Mutating an antibody Fv against a HicB family antitoxin

The target is a bacterial HicB family antitoxin from a type II toxin-antitoxin system: MIAKVPLILDPQPEGGYTVTSPLLRGLVTEGDTIAEALHNAQDAFQAMVEMHEYLDEPLPPELFIKHSDGEPLKAEILAPVTLPVPVS

The starting Fv, numbered sequentially along each chain, is: VH: EVQLVESGGGLIQPGGSLRLSCSASEFTLSDYHMTWVRQAPGKGLEWVSIITRGGRTKYADSVKGRFSISRDDSRNTLYLQMNSLRAEDTAVYYCARVIFYVINSKISAEFVIWGQGTMVTVSS VL: QSALTQPPSASGSPGQSVTISCTGTRSDVGDRYYVSWYQQHPGKAPKLIISEDSKRPSGVPARFSGSKSGNRASLTVSGLQTEDEADYYCSSPDFGPDPTVFGTGTKVTVL

Backbone model:
């Protein structure tokens, strides 16, 4: 079973990101980089799964995608691009 | 002001039944997880029951099969039906609003709003 | 069923500090769950005074502070005042039979 969790990464003035989800109002985390923020969001989502399972409160069905065994999964990354600076 | 007010406590004989009420002011009960927590005289806090905002119920083992939590959304009131009461059920019963949330991959549960409590005494 | 273990009592003179421990038997107190602290005066409902191990809710005096290391949480009341005489409970989620667990409780006495 695979979930697709929508996230909002809000840049902070001191650097880094605050992460929330429009479909999971209690999910709040952060990261210093986009990669860290997404990793922490995955950990936070797993904690949400544990909490919802205990409370017998179903997660929004919109999170779950249909995927057939043997079909490729399609994914995208958010990657910052830094162009090389010439050696002075 | 956001308030919870319990009522319905009193003296009852073992084996008797009693229904506690908890009226909510200035918030909608069904939007929140609601709990009953009890405290025997001179003892600590003991969780009793929860009703989730979705209407799911859970009970401590010590009361399972004897107690029933419910709510009436039209009256904005939480109930605890207590049957087959025992001496060890003697306690102050609080209703409380609880929130569960995740921050930084850790889970918190917080009892932010409490009623004043109602005393139930089970004595022969 | 599961309890967080607290000392049954603690005491101090006005202006001193008192620290209360709260120890879980499982590593999840440190790794997966936040600890909350509640103050209860006699005849009153408990009041949340620390959340997320160390966060003070609005209106809670700065002399209350919380910390956690491993499976042990601590509440410190500094600058002890007579109104701090109360029972104190830690709490954390427990996804066994209960959605949360309370500690065994500590009576703080101001001498």
């Amino acid at each position: 079973m695979i979930a697709k969790v929508p996230l909002i990464l809000d840049p902070q003035p001191e650097g880094g990101y605050t992460v929330t989800s429009p479909l999971l109002r209690g999910l709040v985390t952060e990261g210093d980089t986009i990669a860290e923020a997404l990793h922490n969001a995955q950990d936070a989502f797993q904690a949400m799964v544990e909490m919802h399972e205990y409370l017998d409160e179903p997660l929004p069905p919109e999170l779950f995608i249909k995927h057939s065994d043997g079909e490729p999964l399609k994914a995208e990354i958010l990657a910052p691009v830094t162009l090389p600076v010439p050696v002075s | 002001e956001v308030q919870l007010v319990e009522s319905g406590g009193g003296l009852i004989q073992p084996g008797g039944s009693l229904r506690l009420s908890c009226s909510a002011s200035e918030f909608t009960l069904s939007d929140y997880h609601m709990t009953w927590v009890r405290q025997a005289p001179g003892k600590g806090l003991e969780w009793v029951s929860i009703i989730t905002r979705g209407g799911r119920t859970k009970y401590a083992d010590s009361v399972k099969g004897r107690f029933s939590i419910s709510r009436d959304d039209s009256r904005n009131t939480l109930y605890l039906q207590m049957n087959s009461l025992r001496a060890e059920d003697t306690a102050v019963y609080y209703c409380a609003r609880v929130i569960f949330y995740v921050i930084n991959s850790k889970i918190s549960a917080e009892f932010v709003i409490w009623g004043q409590g109602t005393m139930v005494t089970v004595s022969s | 069923q599961s309890a967080l273990t607290q000392p049954p009592s603690a005491s101090g003179s006005p202006g001193q500090s008192v620290t209360i421990s709260c120890t879980g038997t499982r590593s999840d107190v440190g790794d997966r769950y936040y600890v909350s602290w509640y103050q209860q005066h006699p005849g009153k409902a408990p009041k949340l005074i620390i959340s997320e191990d160390s966060k003070r809710p609005s209106g809670v005096p700065a002399r209350f502070s919380g910390s956690k290391s491993g499976n042990r949480a601590s509440l410190t009341v500094s600058g002890l005042q007579t109104e701090d005489e109360a029972d104190y409970y830690c709490s954390s989620p427990d996804f066994g039979p209960d959605p949360t667990v309370f500690g065994t409780g500590t009576k703080v006495t101001v001498l």

All structures and binding outcomes here come from computation, and none has been measured.

The first step makes heavy K58R and heavy N104Y. In CDR-H2, K58 lies against target Y54, hydrogen bonds to its backbone and forms a salt bridge with target D56. In CDR-H3, N104 pairs backbone to backbone with target V28 and hydrogen bonds to target T29. The modelled interface improves, and this variant becomes the parent sequence, the best design so far. R58 keeps the Y54 contacts but loses the salt bridge. Y104 keeps the backbone pairing and rests on target T29 and E30. Covering this strand with a ring may help, though either mutation could be responsible.

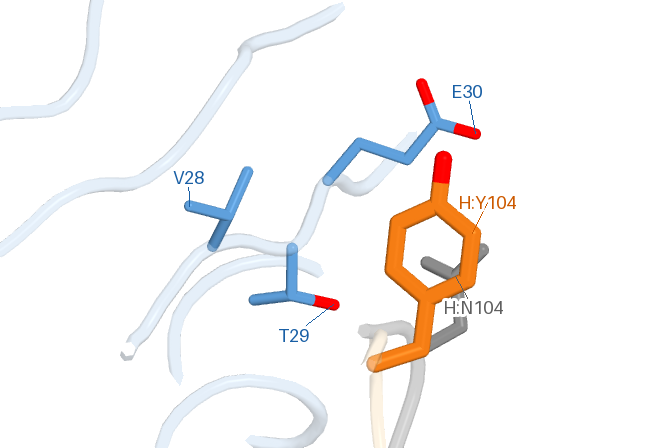
Heavy N104Y is shown beside target V28, T29 and E30, with the old side chain gray, the new one orange and the target blue. Here and below, any dashes link polar atoms that lie close in one sampled model; the text follows the consensus of the predictions, so the two can differ.

Next come heavy I107F and light Y33P. I107, in CDR-H3, sits against A47, E50 and M51 of the target helix, while Y33, in CDR-L1, hydrogen bonds to target E50. The pair is predicted to be deleterious and is dropped. F107 reaches only M51, P33 makes no lasting contact, and light F95 also loses E50. Leaving this glutamate with fewer partners is a likely cost.

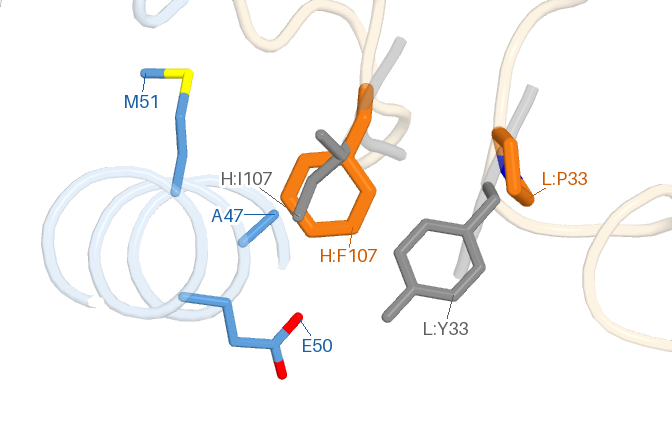
Heavy I107F and light Y33P are shown with target A47, E50 and M51.

Heavy H33F alters a CDR-H1 residue resting on target L55, and light R32N replaces a CDR-L1 arginine salt-bridged to target E50. The modelled interface deteriorates sharply, so the parent sequence stays. F33 touches target L55 and E57, but the shorter, neutral N32 no longer engages the target. Heavy T52 also loses L55, and heavy I107 loses A47 and E50, suggesting a wider disturbance.

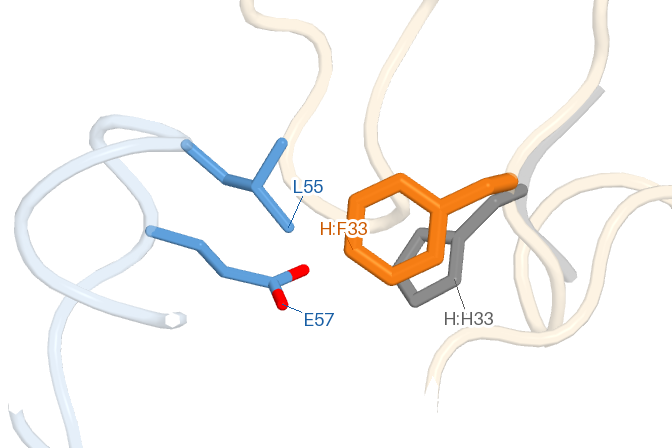
Heavy H33F is shown with target L55 and E57, the old binder overlaid on the new pose.

The following step pairs heavy R58K with light P99A. R58 holds target Y54 by packing and a hydrogen bond, while P99, in CDR-L3, has no persistent contact. The change is predicted to be neutral and is not kept. K58 retains only the packing, but A99 now lies against Y54, and the backbones of light A99 and P97 hydrogen bond to it. These gains may offset the loss.

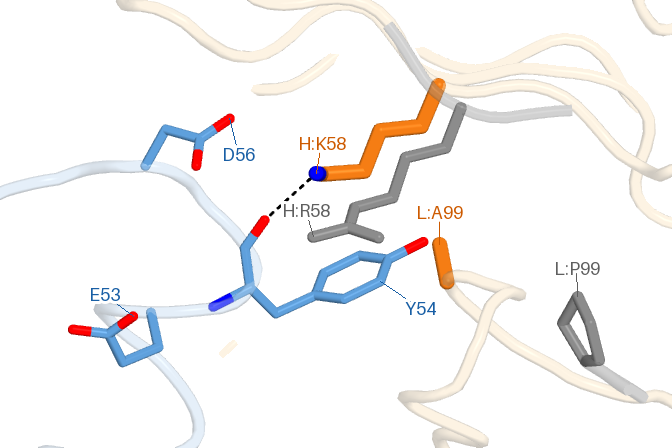
Heavy R58K and light P99A are shown with target E53, Y54 and D56.

Heavy R58K, Y104N and K106R restore the starting residues facing target Y54 and the V28 to E30 stretch, and alter a CDR-H3 lysine with no regular contact. Together they are computed to be unfavorable and are discarded. K58 keeps the Y54 contacts, N104 trades packing on the strand for a hydrogen bond to target T29, and R106 stays unengaged. A few contacts appear elsewhere, but undoing the first step probably outweighs them.

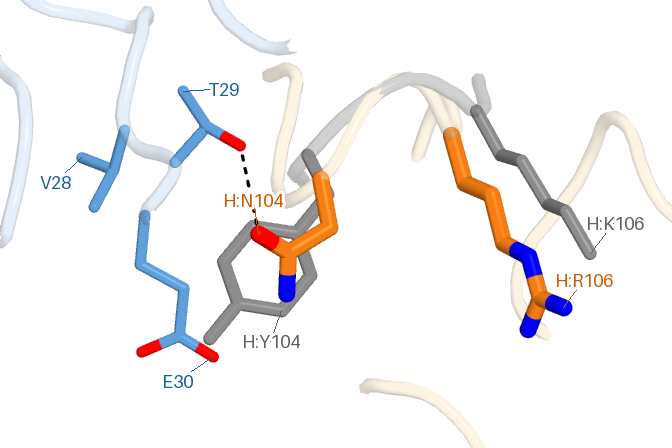
Heavy Y104N and K106R are shown with target V28, T29 and E30.

Light R32F replaces the arginine paired with target E50, and light F95K replaces a CDR-L3 ring lying on target E50, M51 and Y54. This step is predicted to impair binding and is set aside. F32 finds no stable partner, and K95 only grazes E50 and Y54. The lost salt bridge is a plausible cause, since the new lysine does not recreate it.

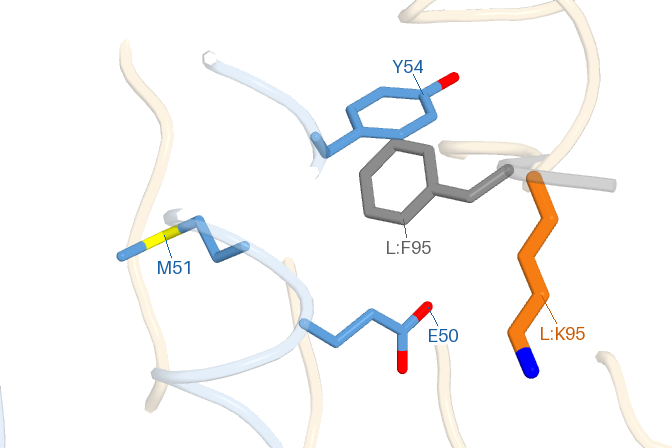
Light F95K is shown with target E50, M51 and Y54.

Heavy H33E and T52M change residues that both rest on target L55, and light F95W enlarges the ring on target E50, M51 and Y54. The combination is computed to be strongly unfavorable, leaving the parent sequence in place. M52 and W95 preserve their predecessors' contacts, and heavy V102 even gains backbone hydrogen bonds to target G26 and V28. E33, however, gives up L55 and brings a negative charge near target E57, making repulsion the leading suspect.

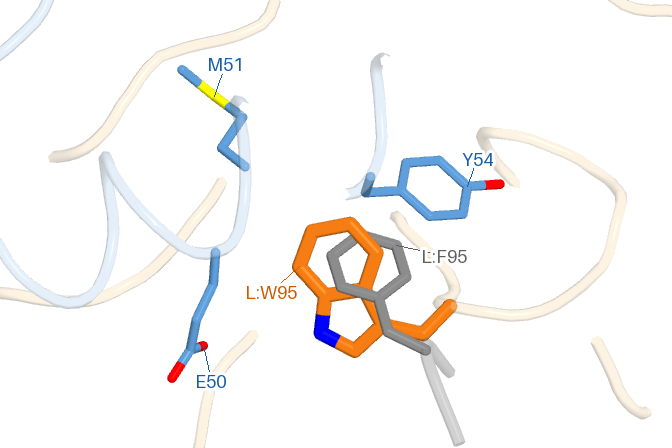
Light F95W is shown with target E50, M51 and Y54.

Heavy R58I replaces the arginine on target Y54, and heavy S105L enlarges a CDR-H3 serine touching target D43. The pair is predicted to be severely deleterious and is rejected. The variant cannot be placed reliably on the target, so its contacts are unknown. Isoleucine has no side-chain hydrogen bond donor, and leucine may crowd the helix, but both explanations are conjecture.

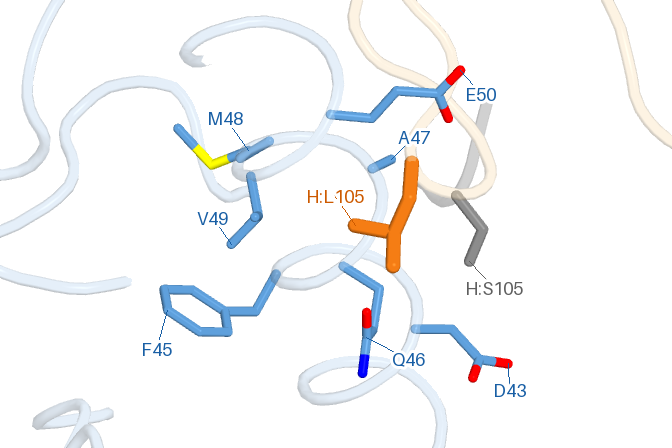
Heavy S105L is overlaid on the parent pose beside target D43 and F45 through E50.

Heavy T52S trims the side chain on target L55, while heavy Y104G removes the ring on target T29 and E30. The modelled interface deteriorates, and neither mutation is retained. S52 only brushes L55, and G104 keeps just the backbone bond to target V28. Despite added packing by heavy R53 and V102, the smaller residues probably cover too little surface.

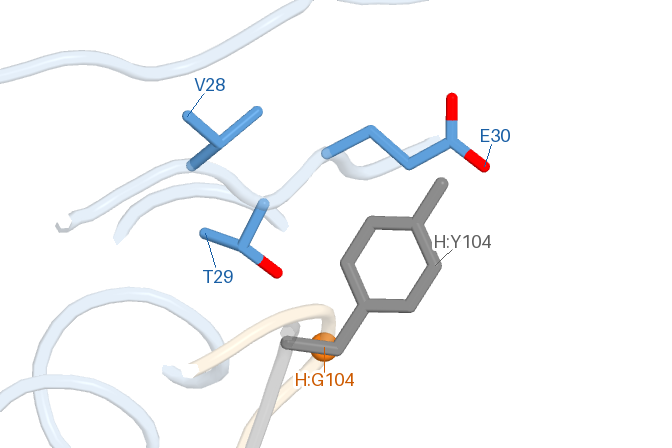
Heavy Y104G is shown with target V28, T29 and E30.

Heavy S105T adds a methyl group to the serine against target D43, and light F95G removes the ring on target E50, M51 and Y54. This step is predicted to be beneficial and gives the new parent sequence. T105 reaches target N40 as well as D43. G95 scarcely meets E50, but the backbone of light P97 gains a hydrogen bond to Y54. Threonine may fit the helix more closely, and glycine may let CDR-L3 settle differently; their contributions cannot be separated.

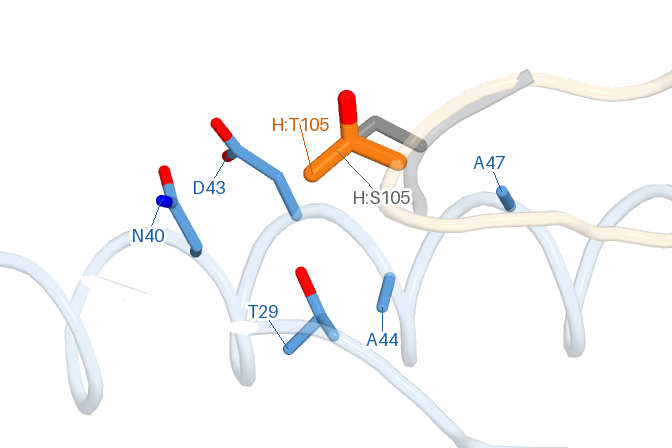
Heavy S105T is shown with target T29, N40, D43, A44 and A47.

Heavy F100Y, heavy V102I and light P97G follow. In CDR-H3, F100 covers target M51, Y54 and L55, and V102 sits on target A47, M48 and M51. P97 supplies the backbone bond to Y54. The trio is predicted to impair binding greatly and is dropped. No dependable pose emerges. An extra hydroxyl or carbon might fit poorly in this hydrophobic patch, and glycine might loosen CDR-L3.

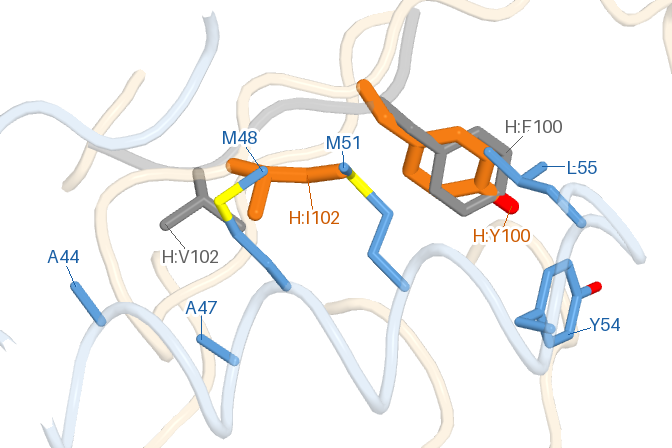
Heavy V102I and F100Y are overlaid on the parent pose with target A44, A47, M48, M51, Y54 and L55.

Another step combines heavy R58G, F100Q and I103M. R58 holds target Y54, F100 lies across target M51, Y54 and L55, and I103 makes only glancing contact with target V28. The result is computed to be highly unfavorable, and the parent sequence stands. The complex is too uncertain to read, though removing the arginine while putting a polar amide on a hydrophobic surface could plausibly undermine it.

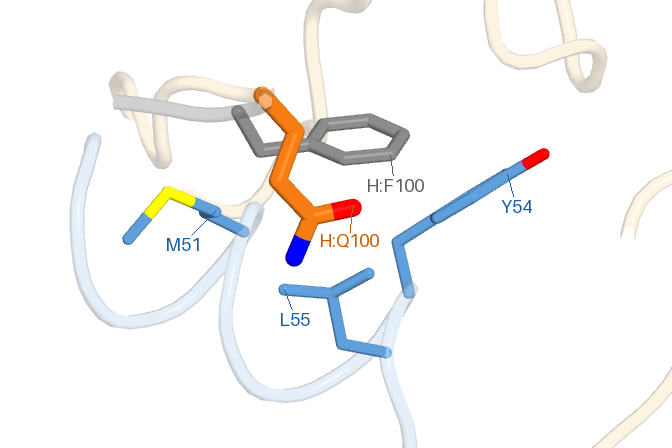
Heavy F100Q is overlaid on the parent pose with target M51, Y54 and L55.

Heavy Y104H changes the ring beside target V28, T29 and E30, and light Y33R replaces a tyrosine that packs against and hydrogen bonds to target E50. The modelled interface deteriorates markedly, so both are discarded. Locally, little seems amiss: H104 keeps its contacts and adds a hydrogen bond to T29, while R33 forms a salt bridge with E50. Elsewhere, heavy R53 loses its salt bridge to target E57 and approaches the like-charged target R25, and heavy H33 and R58 lose packing. That rearrangement may be the cost.

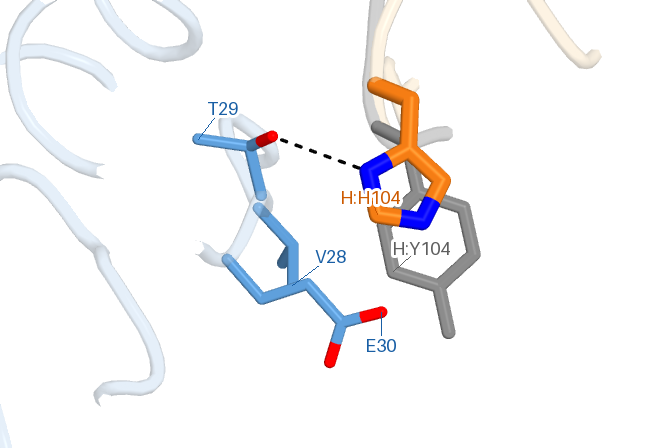
Heavy Y104H is shown with target V28, T29 and E30.

Heavy I50S and R58K both sit in CDR-H2, where I50 lightly touches target Y54 and R58 packs and hydrogen bonds there. The pair is predicted to be strongly deleterious and is not adopted. There is no trustworthy pose to inspect. Since R58K was tolerated alongside light P99A, suspicion falls on I50S, which may remove support beneath the binding loops.

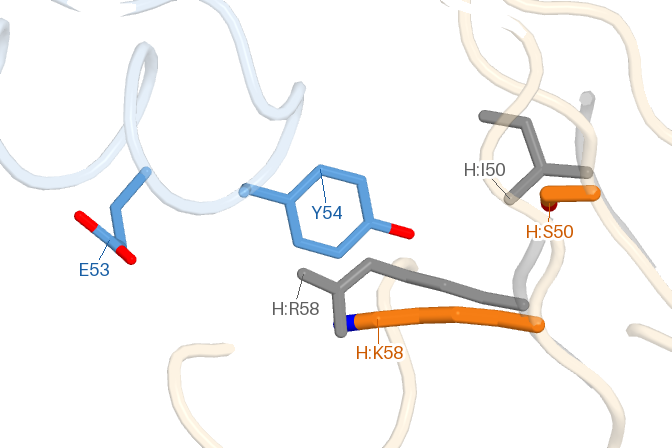
Heavy R58K and I50S are overlaid on the parent pose with target E53 and Y54.

Heavy R56K changes a CDR-H2 residue lying against target D56, and heavy Y104N replaces the tyrosine beside target V28, T29 and E30. This step is computed to be neutral, and the parent sequence is unchanged. K56 still meets D56, while N104 only skims that stretch and target A44. The contacts do not explain why so little changes, but the tyrosine appears dispensable in this setting.

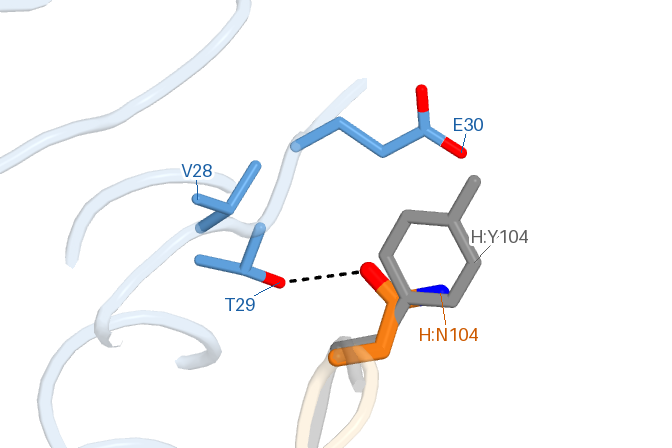
Heavy Y104N is shown with target V28, T29 and E30.

Heavy Y101D, Y104Q and T105H all fall in CDR-H3. Y101 grazes target M51, Y104 runs along target V28 to E30, and T105 rests on target N40 and D43. A large impairment of binding is predicted, and the variant is abandoned. Its placement is unreliable. Aspartate may be unwelcome near this acidic target surface, and histidine may be too bulky at 105.

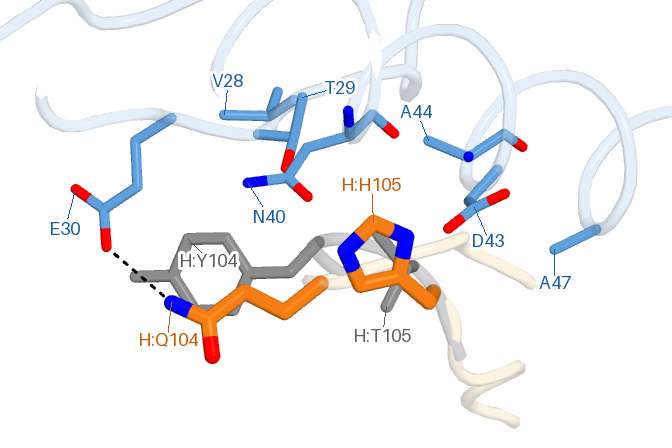
Heavy T105H and Y104Q are shown with target V28, T29, E30, N40, D43, A44 and A47.

Heavy R58K and Y104N, at the contacts with target Y54 and V28 to E30, now reverse exactly the first step in the current parent sequence. The reversal is computed to be very unfavorable and is not kept. Both residues make hydrogen bonds, but K58 shifts its packing to target L55 and N104 no longer covers the strand. Heavy V102 loses target M51, heavy T105 loses target N40, and heavy R53 nears target R25. Each reversal was neutral with another partner, so R58 and Y104 may stabilize the pose jointly.

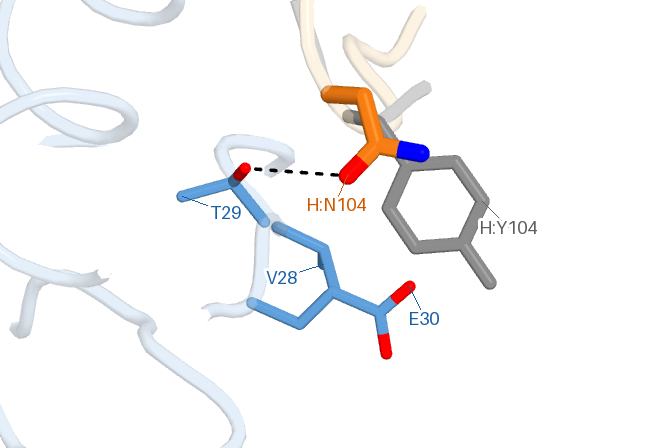
Heavy Y104N is shown against target V28, T29 and E30.

Heavy F100M, heavy Y101L and light D98G are then made together. F100 covers target M51, Y54 and L55, Y101 brushes M51, and D98, in CDR-L3, brushes Y54. They are predicted to improve binding, and the variant becomes the parent sequence. Each new residue makes much the same contacts as the old, so the cause is unclear. Flexible methionine may fit the hydrophobic patch better, and removing aspartate may ease repulsion from the acidic target.

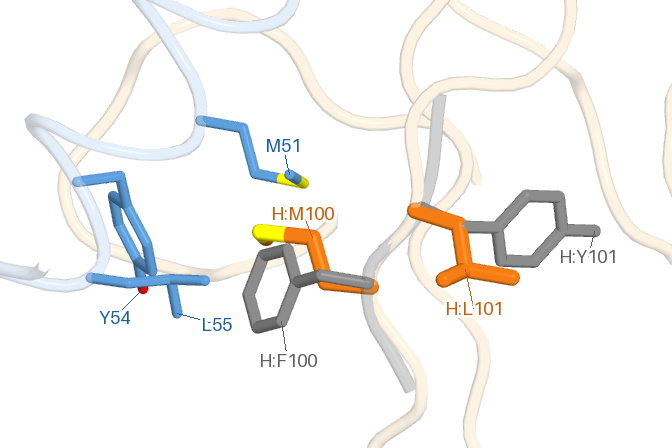
Heavy F100M and Y101L are shown with target M51, Y54 and L55.

This is the best design overall, with a confidently modelled interface and far better predicted binding than the start. It carries heavy K58R, F100M, Y101L, N104Y and S105T, with light F95G and D98G.

Its sequence is: VH: EVQLVESGGGLIQPGGSLRLSCSASEFTLSDYHMTWVRQAPGKGLEWVSIITRGGRTRYADSVKGRFSISRDDSRNTLYLQMNSLRAEDTAVYYCARVIMLVIYTKISAEFVIWGQGTMVTVSS VL: QSALTQPPSASGSPGQSVTISCTGTRSDVGDRYYVSWYQQHPGKAPKLIISEDSKRPSGVPARFSGSKSGNRASLTVSGLQTEDEADYYCSSPDGGPGPTVFGTGTKVTVL

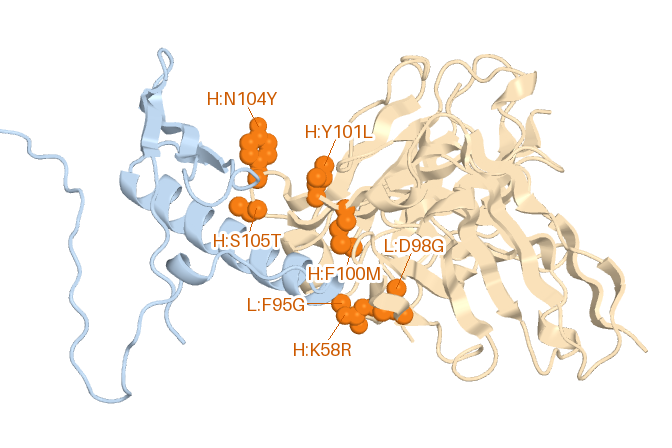
The whole final complex is shown with the target pale blue, the binder pale orange and side chains that differ from the start as orange spheres.

The predictions favor hydrophobic cover for the target helix at A47, M48, M51, Y54 and L55, supplied by methionine at heavy 100, valine at heavy 102 and isoleucine at heavy 107, with heavy H33 and T52 also against L55. Target Y54 takes hydrogen bonds from heavy R58 and the light P97 backbone. Toward the tip of CDR-H3, they favor tyrosine at heavy 104, pairing with the target V28 backbone and covering T29, and a small threonine at heavy 105 against target N40, D43 and A44. The acidic rim suits complementary partners: light R32 and Y33 for E50, heavy R56 for D56 and heavy R53 for E57. A large side chain at light 95 is unnecessary.

The predictions disfavor variants that strip partners from target E50, put negative charge near target E57, bring heavy R53 toward target R25, or carry polar groups at heavy 100, bulk at heavy 105 or uncharged residues at heavy 58. Because every step changes several residues, these preferences are inferred from combinations, and no single mutation is tested alone.